# Mutating a nanobody against ribosomal protein bS20c

The target was the small ribosomal subunit protein bS20c from Pyropia yezoensis: MAKNLSAIKRIKTSERNRLINRKYKSVVKTLTKRCLLNIDNLESDNFNDVQSSISQVYSKIDKAVKKGAFHPNTGARKKARLARALSFAQKNRID

The starting binder was a nanobody (VHH): EVQVVESGGGLVQPGGSLRLSCAASGFGDSFTVVSVAWYRQAPGNQHERVAIIRSLGVTLYRDSVKGRFTISRDNAKNTGYLQMNSLKSEDTAVYYCATLGVVDLDGYEPSIYWGQGTQVTVSS

Modelled complex:
């Protein structure tokens, strides 16, 4: 039996943090795939919509970093990946 | 490992048809977010893009093949196709499949992955 209330509190806090991290990681993964789909379908007439999709993912990454689900370096790398994917799509656009 | 392999080339008379296949492996779920393109190269020429199909199914064709060629994809099979009808001698070339985009959703940069090519010869 735990006599230490600090130990019980740390276990409960750790479980809550793990669930929060899993939720943020899952949402970022889902939004990233949707964003990459939009990036692949970049045309001259939907650039603003694609940029809006990227901004949505950046915002969720920032929130995930603020909540501790990602290290800031991980968040920065995920944003850089999306920026490179957009640049690639712009270079290879054919409309 | 990521691989792209073409098949379906051959010798055909003018006016004939061929169907090329582009089998992608190693893409996992990312095939659904990349574009598939067919390029061709005749001896002595630079390669040229013949057709592209984007991940949502939008297609674009080179003017010289519009109405004769149809690009398609089957995401369940990780495969792209080029149906070539009303073939002309000027369609003679090595045909290459390419995928464009991000293959590994967790870490890879966007890239173009090329197959080794399949010969199409249109000869009377």
């Amino acid at each position: 039996m735990a006599k230490n209330l600090s130990a019980i509190k740390r276990i409960k806090t750790s479980e809550r943090n793990r669930l929060i991290n899993r939720k943020y990681k899952s949402v970022v993964k889902t939004l990233t795939k949707r964003c990459l789909l939009n990036i692949d379908n970049l045309e001259s007439d939907n650039f603003n919509d694609v940029q809006s999709s990227i901004s949505q993912v950046y915002s969720k990454i920032d929130k995930a970093v603020k909540k501790g689900a990602f290290h800031p370096n991980t968040g920065a790398r995920k944003k850089a990946r999306l920026a490179r994917a957009l640049s690639f799509a712009q270079k290879n656009r054919i409309d | 490992e990521v691989q792209v392999v073409e098949s379906g080339g051959g010798l055909v008379q003018p006016g004939g048809s061929l169907r090329l296949s582009c089998a992608a492996s190693g893409f996992g779920d990312s095939f659904t977010v990349v574009s598939v393109a067919w390029y061709r190269q005749a001896p002595g020429n630079q390669h040229e893009r013949v057709a592209i199909i984007r991940s949502l199914g939008v297609t674009l064709y080179r003017d010289s093949v519009k109405g004769r060629f149809t690009i398609s994809r089957d995401n369940a099979k990780n495969t792209g196709y080029l149906q070539m009808n009303s073939l002309k001698s000027e369609d003679t070339a090595v045909y290459y499949c390419a995928t464009l985009g991000v293959v590994d959703l967790d870490g890879y940069e966007p890239s173009i992955y090329w197959g080794q090519g399949t010969q199409v010869t249109v000869s009377s």

The site was largely helical. The binder's CDR1 and CDR2 loops met the target from Lys33 to Glu43, CDR3 lay against target residues including Leu36, Arg84 and Phe88, and CDR2 and the framework touched Ile94 in the target's tail. Residues are numbered sequentially along each chain, not by an antibody scheme.

All structures and outcomes here were computed, and none was tested experimentally.

## CDR3 beside target Phe88

The first candidate put asparagine in place of Pro110, a CDR3 residue that rested against target Arg84 and Phe88. It was predicted to bind more avidly than the starting design and became the running best.

Asn110 made no lasting contact with the target, and binder Leu100 lost touch with target Asn92. The contacts did not explain the gain.

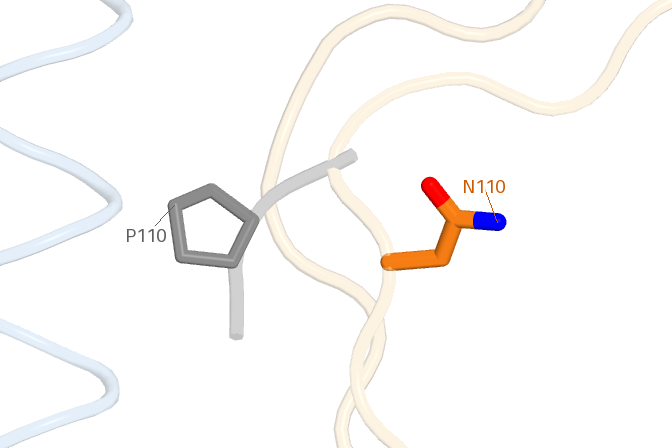
Asparagine (orange) in place of Pro110 (gray), with the old binder laid onto the new pose and no target residue (blue in other close-ups) near enough to draw. These views use one predicted model apiece and draw its polar contacts as dashes; the description keeps to bonds found in a majority of the models.

## CDR1 at target Asp40

Next came alanine in place of Ser35, which hydrogen-bonded to target Asp40 through both backbone and side chain. In the model, this appeared to leave the nanobody worse at binding, so serine stayed.

Ala35 kept only the backbone bond. Binder Ser55 also stopped packing against target Asp40, and binder Arg54 came near the like charge of target Arg93. The likeliest cost was the missing hydroxyl, a good partner for a carboxylate.

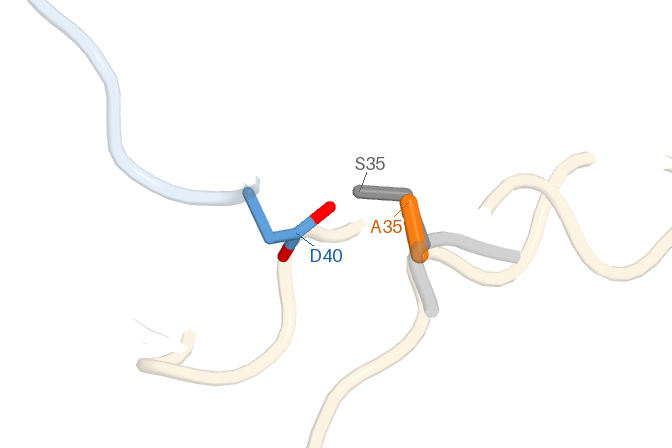
Alanine in place of Ser35, with target Asp40.

Another candidate put isoleucine in place of Ser35, the same partner of target Asp40. Predicted binding strength shrank sharply, and the mutation was dropped.

No reliable pose emerged. Isoleucine lacks the hydroxyl and adds branched bulk, so crowding may explain why it fared worse than alanine.

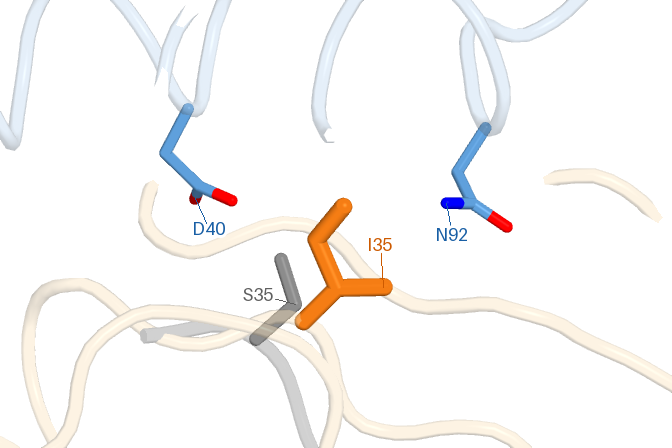
Isoleucine in place of Ser35, with target Asp40 and Asn92.

## The loops along the target's helices and tail

Histidine in place of Arg54 came together with proline in place of Ser111. In CDR2, Arg54 had touched target Asn41 and Ile94, bonded to the backbone of target Leu42 and formed a salt bridge with target Glu43. In CDR3, Ser111 had leaned on target Phe88. With both installed, the nanobody was expected to prove a far inferior binder, and neither was kept.

The complex could not be modelled with confidence. Histidine's shorter reach and usually neutral charge, or proline's backbone constraint, could have been responsible.

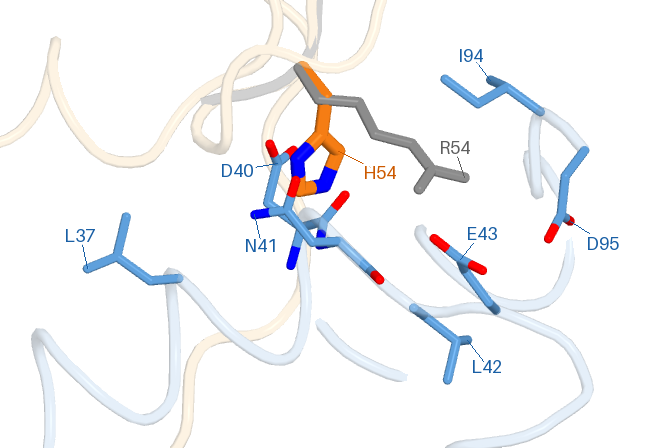
Histidine in place of Arg54, laid onto the earlier pose, with target residues including Asn41, Leu42, Glu43 and Ile94.

The next candidate altered CDR3 with threonine in place of Val102 and glutamine in place of Val103. The former valine lay against target Arg84 and Ala85, while the latter grazed target Arg81. This binder was predicted to bind far less avidly than the running best and was set aside.

Its placement was uncertain. Both mutations made a nonpolar stretch more polar, which may have spoiled packing, but their effects could not be separated.

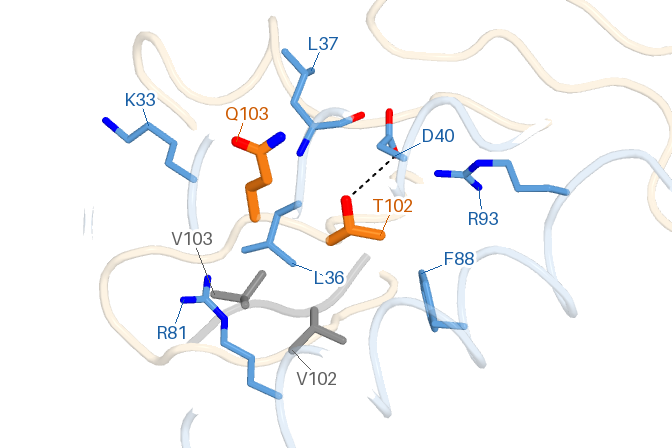
Threonine and glutamine in place of Val102 and Val103, with target residues including Leu36, Arg81 and Phe88.

Asparagine in place of Ile52 was then paired with lysine in place of Gly107. Ile52, in CDR2, touched target Ile94, whereas Gly107, in CDR3, had no steady partner. In the model, the pair appeared to leave the nanobody better at binding, and both entered the running best.

Asn52 still touched target Ile94, and Lys107 only brushed target Arg81. Elsewhere, binder Asp29 gained a salt bridge with target Lys33, while binder Leu105 gained packing against target Thr32 and a backbone hydrogen bond to target Arg81. The benefit may have come from the loops resettling, and neither mutation could be credited alone.

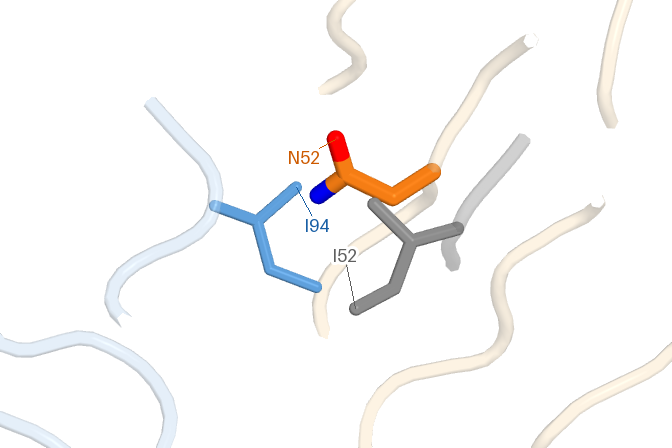
Asparagine in place of Ile52, with target Ile94.

Tyrosine in place of Lys107 changed the residue that now brushed target Arg81. Computed binding strength fell, so lysine remained.

Tyr107 made the same glancing contact, but binder Asp29 lost its salt bridge and binder Leu105 no longer packed against target Thr32 or Arg81. This suggested that a peripheral residue could influence contacts elsewhere.

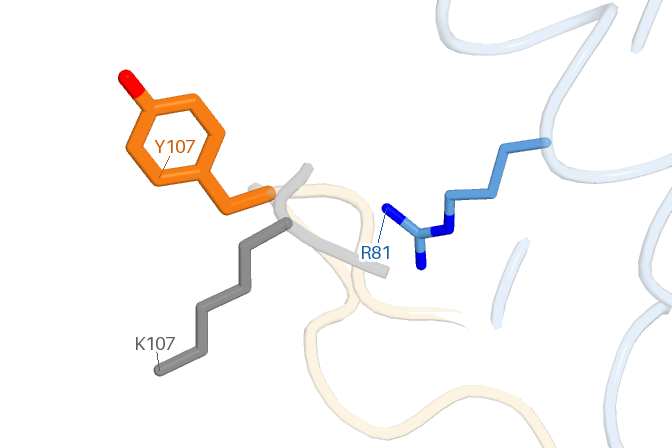
Tyrosine in place of Lys107, with target Arg81.

Another candidate combined lysine in place of Ser35 with tyrosine in place of Asp106. Ser35 bonded to target Asp40, while Asp106, in CDR3, made a salt bridge with target Lys78 and a backbone hydrogen bond to target Arg81. With these installed, the nanobody was expected to prove a much poorer binder, and both were discarded.

There was no dependable pose to inspect. Lysine may have been too long for the serine's space despite complementing aspartate in charge, and tyrosine removed a charge suited to target Lys78. Either could have mattered.

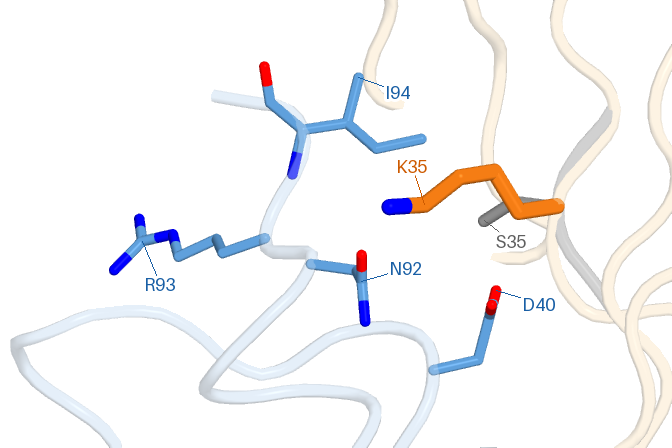
Lysine in place of Ser35, laid onto the earlier pose, with target Asp40, Asn92, Arg93 and Ile94.

Proline in place of Lys107 revisited the light contact with target Arg81. This candidate was predicted to bind about as avidly as the running best, which stayed unchanged.

Pro107 had no steady partner. The binder lost the Asp29 salt bridge, along with Leu105's contact with target Thr32 and backbone bond to target Arg81. However, binder Asp104 gained packing and a salt bridge with target Arg81, and binder Val102 met target Arg84. These changes plausibly cancelled out.

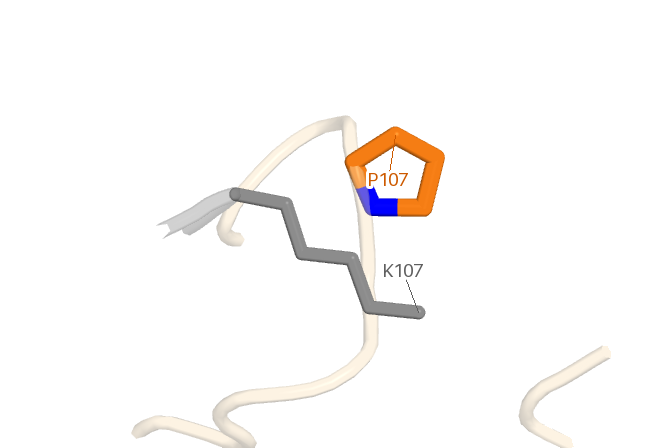
Proline in place of Lys107, with the old binder laid onto the new pose and no target residue near enough to draw.

Threonine in place of Arg54 was tried with phenylalanine in place of Leu105. Arg54 then contacted target Asn41, Leu42 and Asp95, while Leu105, in CDR3, nestled among target Thr32, Arg81 and Leu82. In the model, the pair appeared to leave the nanobody far worse at binding, and it was not carried forward.

The binding geometry was unresolved. Losing arginine's salt bridge to target Asp95 and forcing a ring into leucine's space were both possible causes.

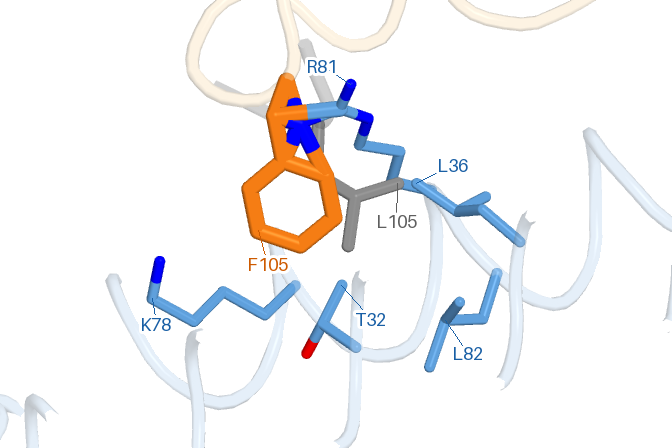
Phenylalanine in place of Leu105, with target Thr32, Leu36, Lys78, Arg81 and Leu82.

## The target helix around Arg84 and Phe88

Proline in place of Asn110 returned the starting residue to a position that had no lasting target contact. Predicted binding strength grew greatly, and this candidate became the running best.

Pro110 sat against target Arg84, Ala85 and Phe88, although binder Val102, Leu105 and Ser111 lost contact with target Ala85, Thr32 and Phe88, respectively. A rigid, nonpolar ring plausibly suited this helical face. Yet removing it had helped earlier, so its value apparently depended on context, with Asn52 and Lys107 having arrived in between.

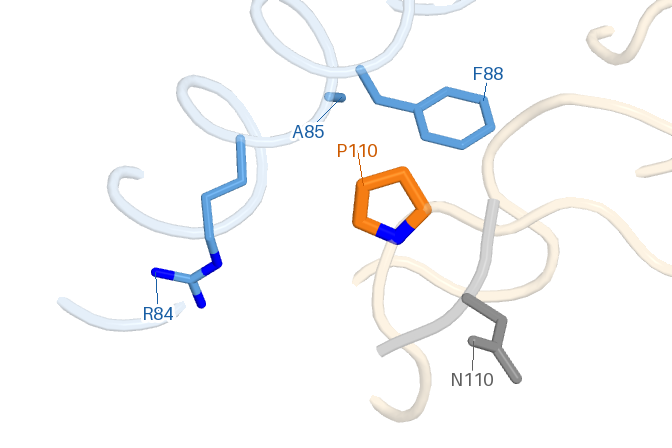
Proline in place of Asn110, with the old binder laid onto the new pose, beside target Arg84, Ala85 and Phe88.

Glutamine in place of Lys107 came with phenylalanine in place of Ile112. Within CDR3, the lysine skimmed target Arg81 and the isoleucine pressed against target Phe88. With both installed, the nanobody was expected to prove a far inferior binder, and neither was retained.

Gln107 still skimmed target Arg81, and Phe112 reached target Phe88 and Asn92. Binder Leu105 and Glu109 gained packing, but binder Leu100 left target Phe88 and binder Arg54 lost a bond to the backbone of target Ile94. The larger ring may have displaced useful contacts, though glutamine's share was unknown.

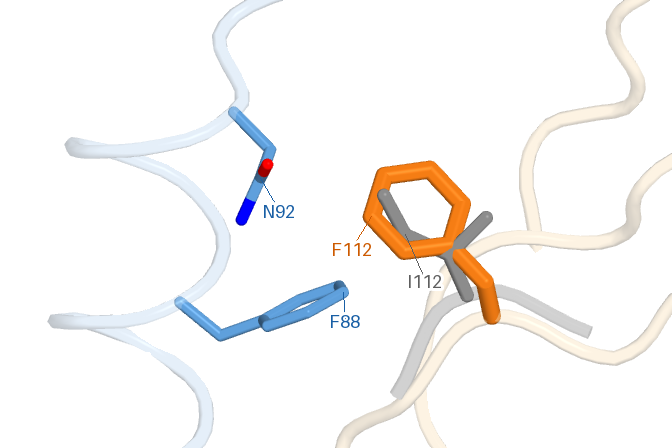
Phenylalanine in place of Ile112, with target Phe88 and Asn92.

## CDR2 and CDR1, from the target's tail to Leu37

Lysine in place of Leu60 altered a CDR2 residue lying against target Ile94 and Asp95. The candidate was predicted to bind about as avidly as the running best, and leucine stayed.

Lys60 made only slight contact with target Asp95. The leucine's packing may have contributed little, or attraction to the aspartate may have offset its loss.

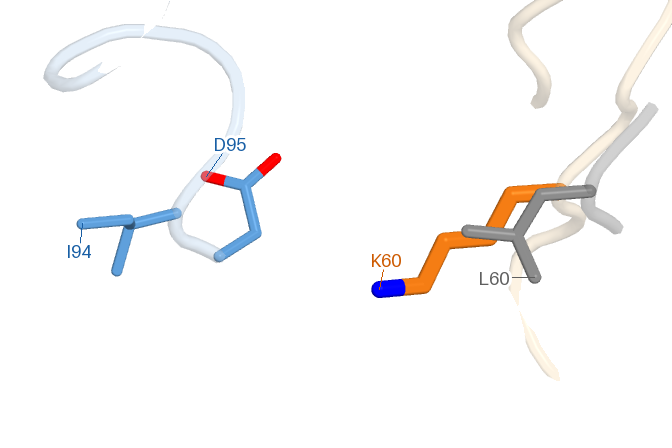
Lysine in place of Leu60, with target Ile94 and Asp95.

Next was leucine in place of Arg54. By now, this arginine touched target Asn41, bonded to the backbones of target Leu42 and Ile94, and formed salt bridges with target Glu43 and Asp95. In the model, the mutation appeared to leave the nanobody much worse at binding, so arginine was kept.

Leu54 retained only the contact with target Asn41. This single mutation pointed to a need for arginine's charge and hydrogen bonds, consistent with both paired candidates that had removed it.

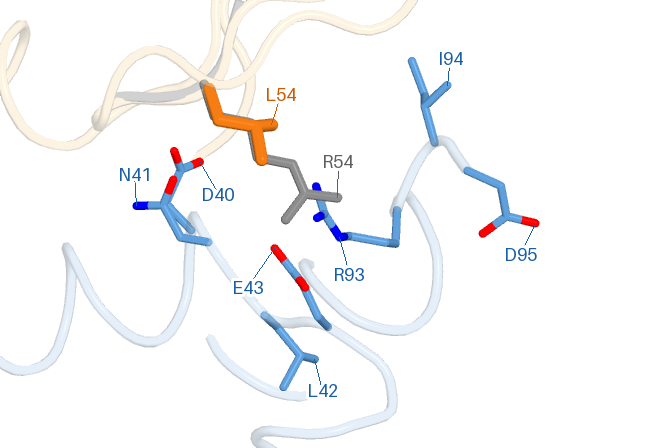
Leucine in place of Arg54, with target residues including Asn41, Leu42, Glu43, Ile94 and Asp95.

Phenylalanine in place of Val33 enlarged a CDR1 residue tucked against target Lys33, Leu36 and Leu37. Computed binding strength shrank, and valine remained.

Phe33 touched the same residues, but binder Leu100 lost contact with target Phe88. The extra bulk may have shifted the binder without finding new partners.

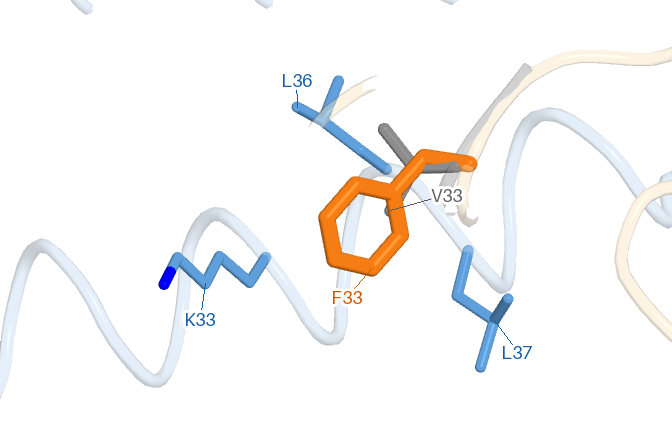
Phenylalanine in place of Val33, with target Lys33, Leu36 and Leu37.

Tryptophan in place of Ser55 changed a CDR2 residue that sat against target Asp40 and hydrogen-bonded to it and to target Asn41. With tryptophan installed, the nanobody was expected to prove a far weaker binder, so serine stayed.

No trustworthy pose was found. The large ring probably could neither fit this close polar site nor reproduce the hydroxyl's bonds.

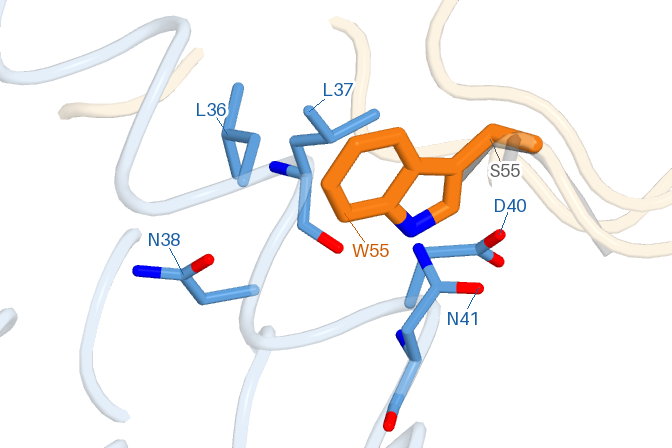
Tryptophan in place of Ser55, laid onto the earlier pose, with target Leu36, Leu37, Asn38, Asp40 and Asn41.

## The whole interface

The best design overall carried asparagine in place of Ile52 and lysine in place of Gly107, with Pro110 restored. It was predicted to bind far more strongly than the starting nanobody.

Its sequence was: EVQVVESGGGLVQPGGSLRLSCAASGFGDSFTVVSVAWYRQAPGNQHERVANIRSLGVTLYRDSVKGRFTISRDNAKNTGYLQMNSLKSEDTAVYYCATLGVVDLDKYEPSIYWGQGTQVTVSS

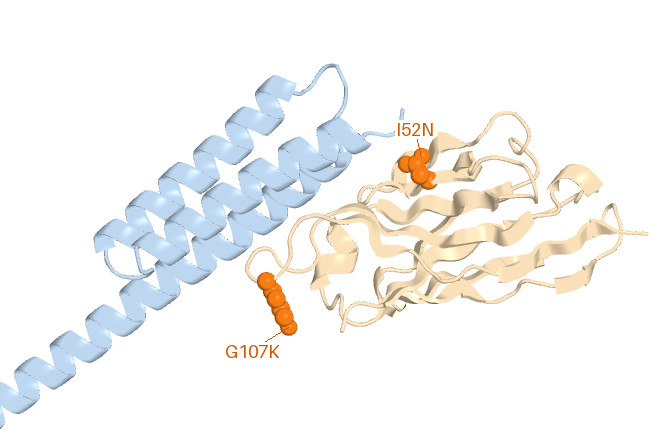
The final complex, with the target pale blue, the binder pale orange and side chains that differ from the start as orange spheres.

The predictions favored a polar anchor made of small hydroxyl side chains at binder positions 35 and 55, facing target Asp40, and arginine at binder position 54, spanning target Glu43 and Asp95. They also favored compact nonpolar packing, with binder Val33 against target Leu36 and Leu37 and, once Asn52 and Lys107 were present, binder Pro110 beside Leu100 and Ile112 on target Phe88. Binder position 60 accepted leucine or lysine, and position 107 accepted lysine or proline more readily than tyrosine.

The predictions argued against enlarging the anchoring serines, removing the charge of Arg54 or putting an aromatic ring at binder position 33. They also supported keeping binder Val102, Val103, Leu105, Asp106, Ser111 and Ile112, though less firmly, because these were mutated only in pairs.